# Reshaping a minibinder against an XRE family regulator

The target is a bacterial XRE family transcriptional regulator, or possibly one domain of it.

Target sequence: MELQDLVAKAYKLRVEKELIELAELRMVKALADAGAKNNQFARGLGIRQSDIPKKIQEANEVEPIRAGFSSGSPYEICQRYYVGELTRAQAIDELVRWEYKPQAKGEEWDPWGMEGGAPEVPGSWDDLDTAETHELIDYDLTLEVSRTRAALRRAAEG

Starting binder: DEELVRATVREIRRQFGPDVIDELSEDELAEVARIFIEEVERKLGISDKDESDELYNSLIKELRRNRAPR

The two are predicted to dock like this:
């Protein structure tokens, strides 16, 4: 029991660290866009001046938080749900409303689960599949998102 | 078997989009399920009819779990 609880706490700490890293990179991006000088990065974030160009490059790859959402991606919504920043209802609401990018299509399909299919597309439905694999959400949550999207579409048709 | 069925559902969603499973008619859903099961059987060398029927039924059941009630 204690070992299992410790592993779970360690995993939660890792997810929290990832969310903090996203917040830092979004602040790096904001400072860069505002024209911050190297000493302002150092004062604000404690980033060594020699690391600033690399940090800005990393920050440019981070999706901004989408207006009307907690997060920049469906995967991040699942991270915030997992650590308790979002309730189940809040996470489902955001995942239902999210405008997913199309998944990639490949000619080779791997039904036995081996890698070799189409590449993952961040911000697509792949984010939910990955979040489930990473145990940030369970399959029942994915089902509820799928069924709720379907129900809303049918009500709109009606 | 569950893992294989879920992987198949993911591939259907990948090929046609995340909303396709609810958008299809019952006849279209059966047709899509048959097509994908035949490809699974081809790739894995499944020729036993009872095994094939069980896999198809499991896939159909899982696809229906992903739909709004009719």
């Amino acid at each position: 029991m204690e070992l299992q609880d410790l592993v779970a706490k360690a995993y939660k700490l890792r997810v929290e660290k990832e969310l903090i890293e996203l917040a830092e990179l979004r602040m790096v991006k904001a400072l860069a866009d505002a024209g911050a000088k190297n000493n302002q990065f150092a004062r604000g974030l404690g980033i060594r001046q020699s690391d600033i160009p690399k940090k800005i490059q990393e920050a440019n790859e981070v999706e901004p938080i989408r207006a009307g959402f907690s997060s920049g991606s469906p995967y991040e919504i699942c991270q915030r749900y997992y650590v308790g920043e979002l309730t189940r209802a809040q996470a489902i609401d955001e995942l239902v409303r999210w405008e997913y990018k199309p998944q990639a299509k490949g000619e080779e399909w791997d039904p036995w689960g081996m890698e070799g299919g189409a590449p993952e597309v961040p911000g697509s439905w792949d984010d939910l599949d990955t979040a489930e694999t990473h145990e940030l959400i369970d399959y029942d949550l994915t089902l509820e998102v799928s069924r709720t999207r379907a129900a809303l579409r049918r009500a709109a048709e009606g | 078997d569950e893992e294989l069925v879920r992987a198949t559902v993911r591939e259907i969603r990948r090929q046609f989009g995340p909303d396709v499973i609810d958008e299809l008619s019952e006849d279209e859903l059966a047709e899509v399920a048959r097509i994908f099961i035949e490809e699974v059987e081809r790739k894995l060398g499944i020729s036993d009819k009872d095994e094939s029927d069980e896999l198809y039924n499991s896939l159909i059941k899982e696809l229906r779990r992903n739909r709004a009630p009719r």

Nothing here was measured: every structure and every effect on binding is a model's prediction.

## Charged patches and backbone contacts

Q: The starting binder is the first working design. Its R10 forms a salt bridge with target D129, and its D19 with target R149 and R153. What does R10->H + D19->E do?

A: This candidate is predicted to bind much more weakly and is dropped. No reliable bound structure emerges. Histidine is mostly neutral and glutamate is longer than aspartate, so either replacement could upset the charge pairing.

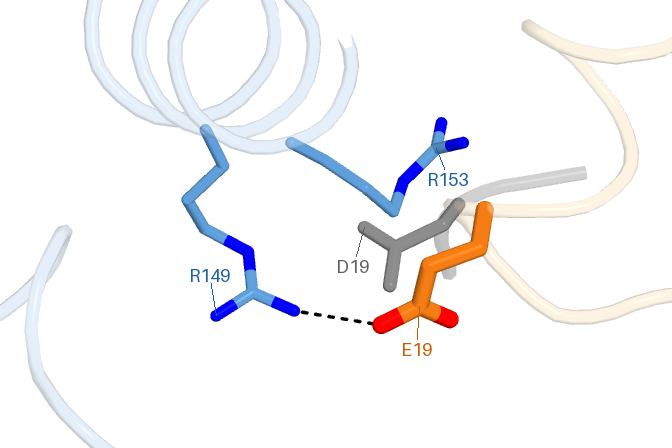
D19->E, with the old side chain gray, the new one orange, and target R149 and R153 blue. These views use one predicted model apiece and draw its polar contacts as dashes; some don't hold up in repeat predictions, and the text doesn't count them.

Q: Binder Q15 has a backbone hydrogen bond with target K105. What follows from Q15->D?

A: The replacement is predicted to diminish binding, so Q15 stays. The bond survives, leaving the loss unexplained by contacts, though a negative charge may suit this acidic target loop poorly.

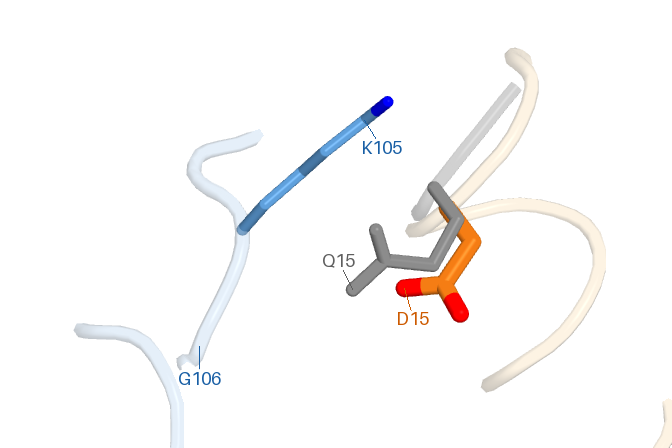
Q15->D beside target K105 and G106.

Q: In the binder's tail, R67 makes a backbone hydrogen bond with target R147. How does R67->H fare?

A: It is predicted to bind more weakly and is set aside. That bond persists and binder R65 gains a salt bridge to target D140, but binder N66 loses its backbone bond with target S146. The tail may sit differently.

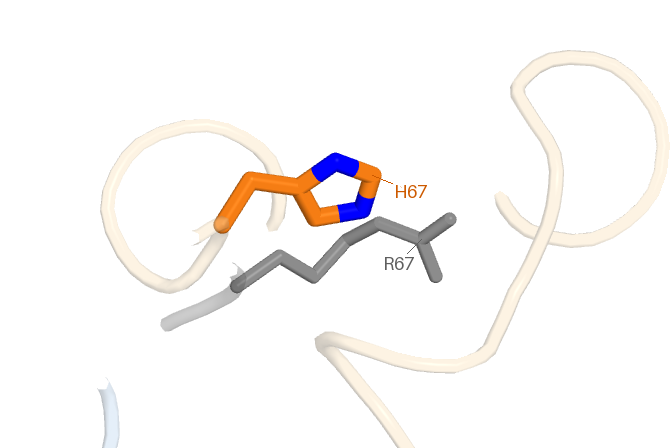
R67->H, with no target residue near enough to draw.

Q: Binder E23 pairs with target R153, while binder E62 rests against target Y139 and hydrogen-bonds to it. What about E23->D + E62->M?

A: Weaker binding is predicted, and neither is kept. D23 retains the salt bridge, and M62 touches Y139 without the hydrogen bond. That loss may outweigh contacts gained elsewhere, though the replacements cannot be judged separately.

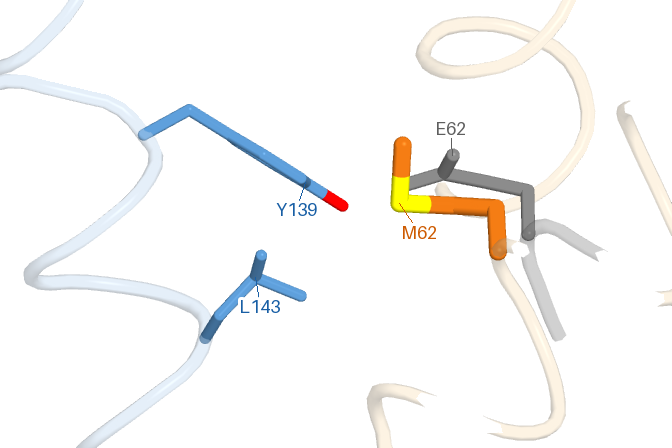
E62->M near target Y139 and L143.

## The tryptophan loop and the arginine-rich helix

Q: Binder Q15 has its backbone bond with target K105, and binder F36 lies against target W109. What happens with Q15->L + F36->W?

A: The pair is predicted to diminish binding and is discarded. L15 loses the bond and only grazes the loop. W36 adds target P111, but binder T8 leaves target W109 and binder E23 loses its salt bridge. The lost bond or the larger ring could unsettle the fit.

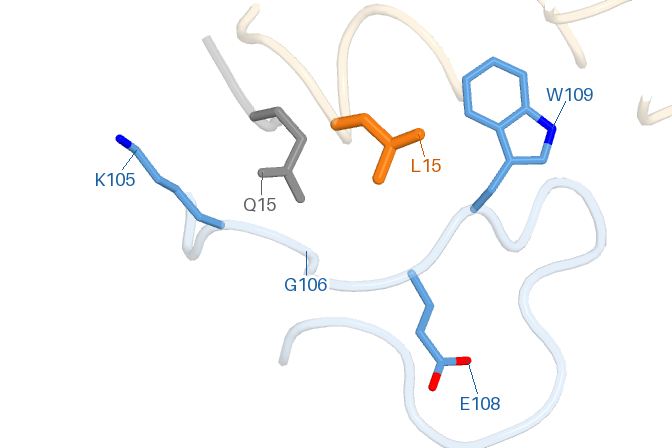
Q15->L beside target K105, G106, E108 and W109.

Q: Binder E11 contacts target W109, and binder D19 bridges target R149 and R153. What is the effect of E11->L + D19->W?

A: The candidate is predicted to bind more weakly, so the working design stands. L11 merely brushes target W112, while W19 lies against target R149, A150 and R153. Added surface probably substitutes poorly for the lost salt bridges, although L11 may contribute.

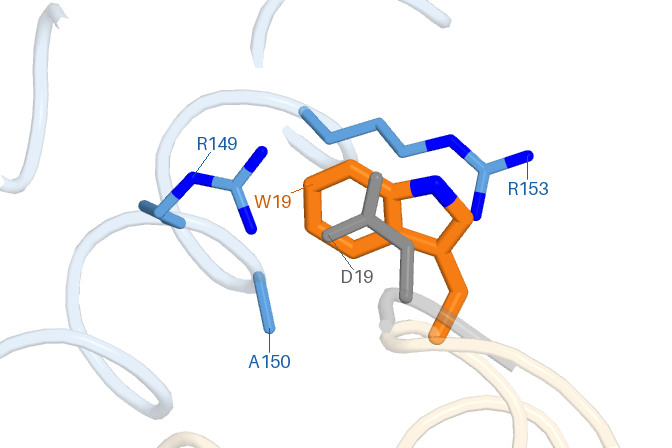
D19->W with target R149, A150 and R153.

Q: Binder R14 touches target Q103 and A104 and pairs with target D126. Binder D22 touches target A150. How does R14->S + D22->E compare?

A: It is predicted to diminish binding sharply and is dropped. The binder cannot be placed with confidence. Serine lacks arginine's reach and charge, a plausible cause, but the longer acid at position 22 could also matter.

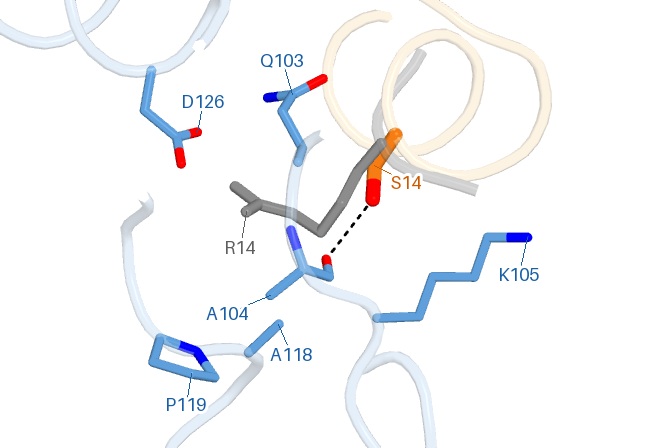
R14->S near target Q103, A104, A118 and D126.

## The binder's first helices and tail

Q: Binder R10 pairs with target D129, and binder A68 sits against target A150 and A151. What does R10->K + A68->L do?

A: This candidate is predicted to bind more tightly and becomes the working design. K10 still touches D129 but forms its salt bridge with target E132. L68 keeps both alanine contacts and reaches target R154, adding a backbone hydrogen bond. The shifted charge pair, the fuller packing or both may help.

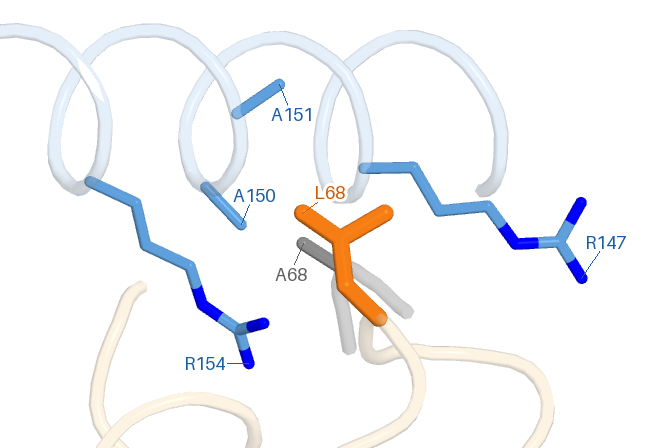
A68->L beside target R147, A150, A151 and R154.

Q: Binder K10 now touches target D129 and pairs with target E132. What follows from K10->F?

A: Much weaker binding is predicted, so K10 stays. F10 lies against target D126 and D129, and binder R6 pairs with target E132 instead. A nonpolar ring probably shields these acids from water without balancing their charge.

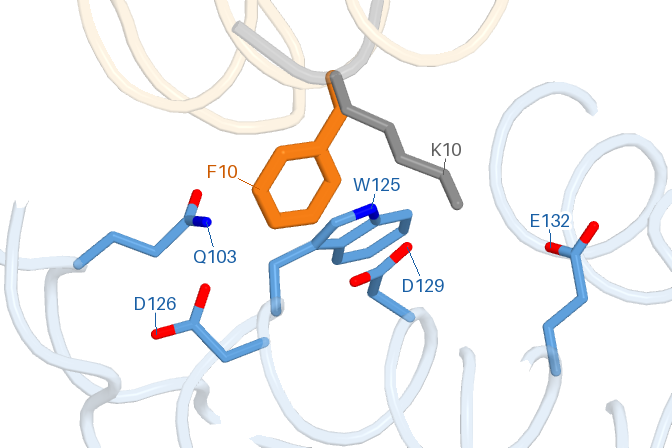
K10->F among target W125, D126, D129 and E132.

Q: Binder D19 bridges target R149 and R153, and binder P69 has a backbone bond with target R154. What about D19->N + P69->S?

A: Together they are predicted to diminish binding, and both are rejected. N19 offers only a hydrogen bond to R149, S69 scarcely reaches the target, and binder D22 and E23 also lose salt bridges. Lost charge or a floppier tail could be responsible.

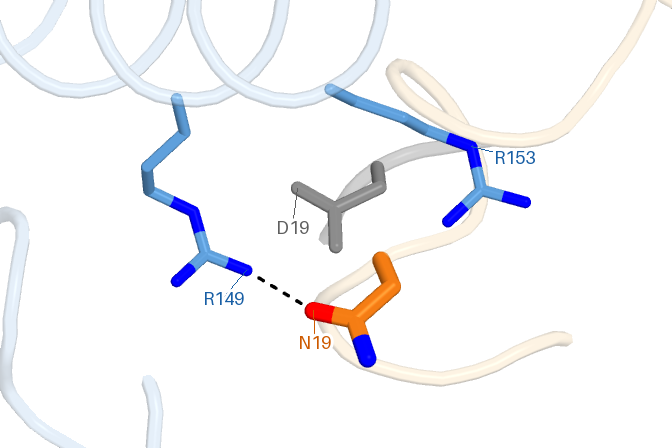
D19->N facing target R149 and R153.

Q: Binder L4, early in the first helix, has no consistent target contact. How does L4->H fare?

A: Predicted binding is essentially unchanged, and L4 stays. H4 meets target W112 and binder K43 gains contact with target P111, but these peripheral additions seem to be worth little.

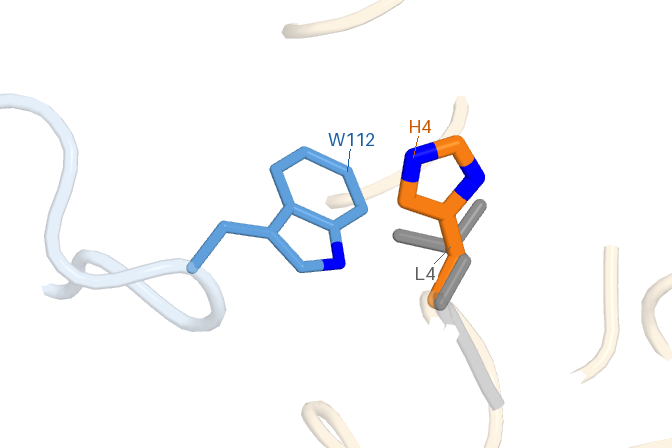
L4->H next to target W112.

Q: Binder D19 still pairs with target R149 and R153. What does D19->L do alone?

A: It is predicted to diminish binding greatly, so D19 remains. No dependable complex emerges. Leucine is similar in shape but uncharged, suggesting that the salt bridges matter. The earlier losses involving this position are consistent with a preference for aspartate.

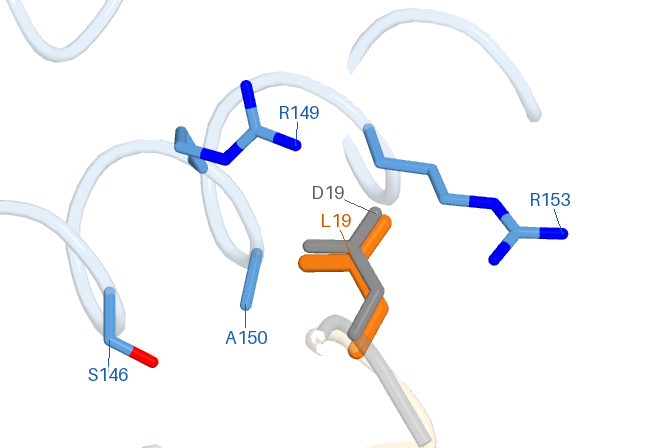
D19->L near target S146, R149, A150 and R153.

Q: Binder A7 has no regular partner, while binder D22 touches target A150 and now pairs with target R153 and R154. What happens with A7->F + D22->L?

A: The candidate is predicted to bind far more weakly and is discarded. Its placement is too uncertain to read contacts from. Removing the acid, crowding position 7 or both could explain it.

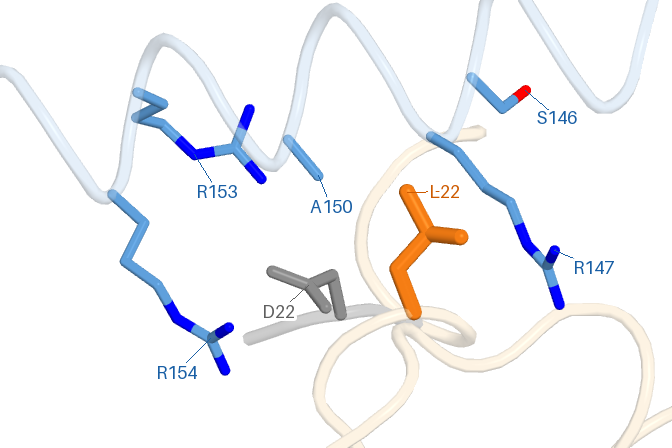
D22->L near target A150, R153 and R154.

Q: Binder E11 now only skims target W109, and binder L68 contacts target A150, A151 and R154. What is the effect of E11->Y + L68->A?

A: The pair is predicted to diminish binding, so E11 and L68 stay. Y11 lies against target E108 and W109 and hydrogen-bonds to the latter's backbone, while A68 loses R154. This fits a useful role for leucine, though tyrosine may carry its own cost.

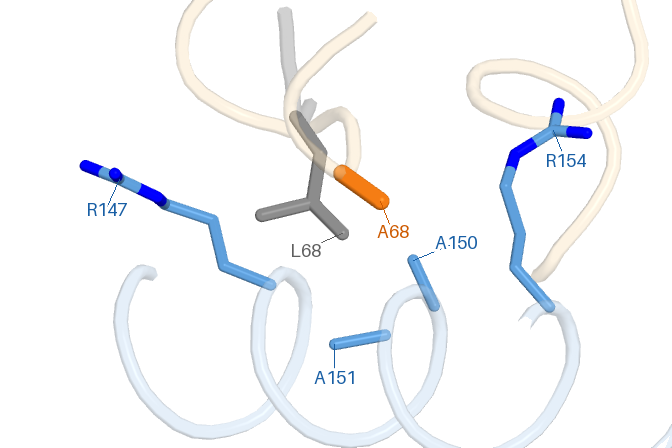
L68->A beside target R147, A150, A151 and R154.

## Around target Y139 and W125

Q: Binder N66, in the fourth helix, hydrogen-bonds to target Y139 and touches target L143. How does N66->F compare?

A: It is predicted to boost binding and joins the working design. F66 gives up the hydrogen bond but spreads across target Y139, L143 and S146. Covering this largely nonpolar patch appears to be worth more than the polar contact.

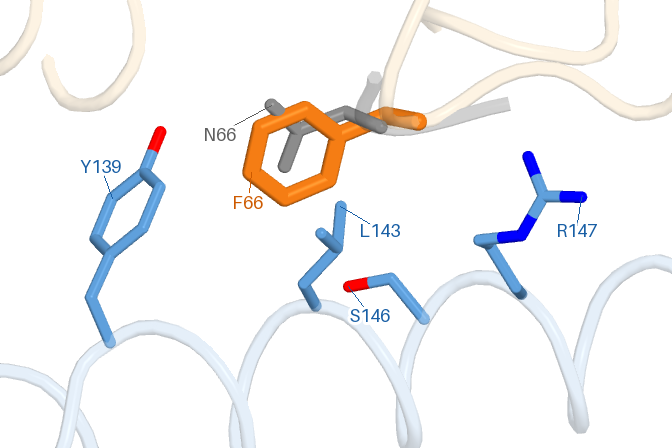
N66->F with target Y139, L143, S146 and R147.

Q: Binder A7 now grazes target P111, and binder E62 touches and hydrogen-bonds to target Y139. What follows from A7->Y + E62->I?

A: Far weaker binding is predicted, and neither is kept. Y7 contacts target D110 and P111, bonding to the D110 backbone, while I62 loses the hydrogen bond and nearly all contact with Y139. Bulk at position 7 and loss of E62 each accompanied an earlier decline, so either may be at fault.

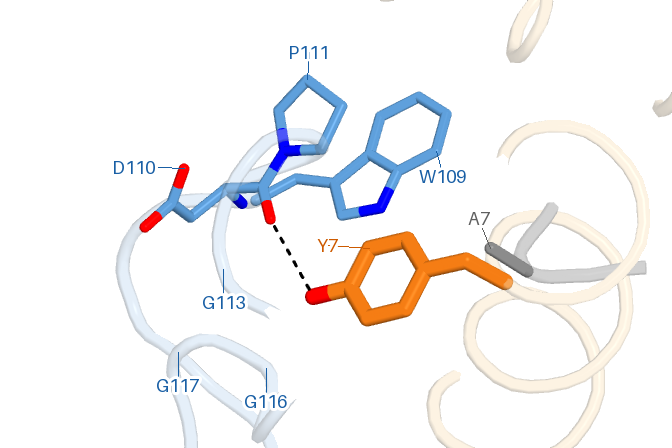
A7->Y near target W109, D110 and P111.

Q: Binder K10 pairs with target E132. Binder R65 pairs with target D140, touches target L143 and has a backbone bond with target R147. What about K10->R + R65->E?

A: The candidate is predicted to bind more weakly and is dropped. R10 bridges target D129 and E132, while E65 trades the D140 salt bridge for one with R147. These reasonable-looking contacts do not explain the decline.

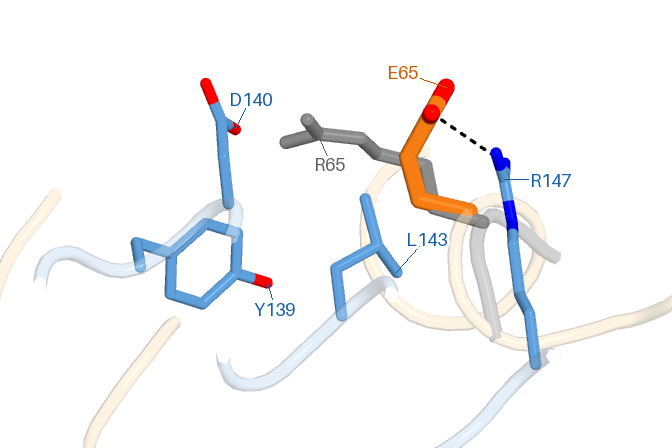
R65->E among target Y139, D140, L143 and R147.

Q: Binder P18, in the loop after the first helix, touches target W125, and binder E23 pairs with target R153. What does P18->I + E23->Q do?

A: The pair is predicted to boost binding and is carried forward. I18 contacts target Y100 as well as W125, while Q23 touches R153 without a salt bridge. Broader packing against the aromatic rings is a plausible reason, but neither replacement is tested alone.

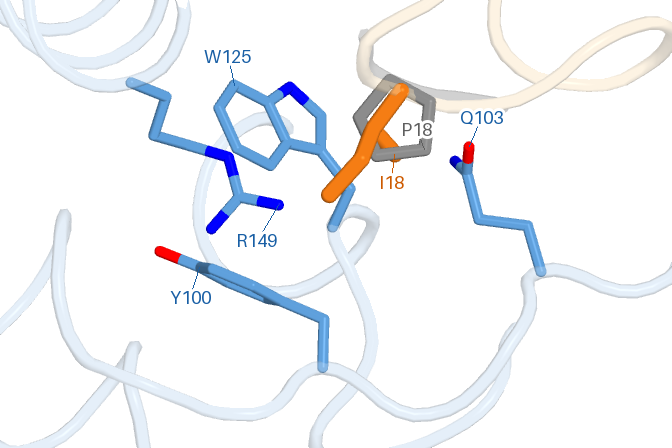
P18->I beside target Y100, Q103, W125 and R149.

## The whole interface

The best design carries R10->K + P18->I + E23->Q + N66->F + A68->L. It is predicted to bind much more tightly than the starting binder, with a confidently modelled interface.

Final binder: DEELVRATVKEIRRQFGIDVIDQLSEDELAEVARIFIEEVERKLGISDKDESDELYNSLIKELRRFRLPR

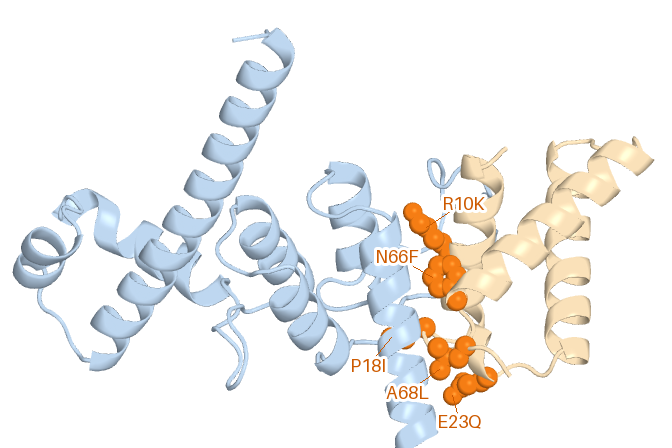
The final complex, with the target pale blue, the binder pale orange and the changed side chains as orange spheres.

The predictions favor matched charges: positive side chains at binder positions 10, 13 and 14 facing the target's D126, D129 and E132 patch, and aspartates at 19 and 22 facing target R149, R153 and R154. Single replacements support this best at positions 10 and 19, while the charge at 23 appears dispensable.

They also favor hydrophobic cover, most clearly phenylalanine at binder position 66 over target Y139 and L143. Binder I18 and L68 fit the same pattern, though each arrived with a partner. Binder Q15, E62, R65 and R67 look worth retaining for their polar contacts, as does the cradle that binder T8, F36, E39, V40 and K43 form around target W109.

The predictions argue against nonpolar side chains at binder positions 10 and 19, aspartate at 15, histidine at 67 and, less certainly, large rings at 7. Extra contacts alone do not ensure tighter predicted binding, especially when they cost a salt bridge.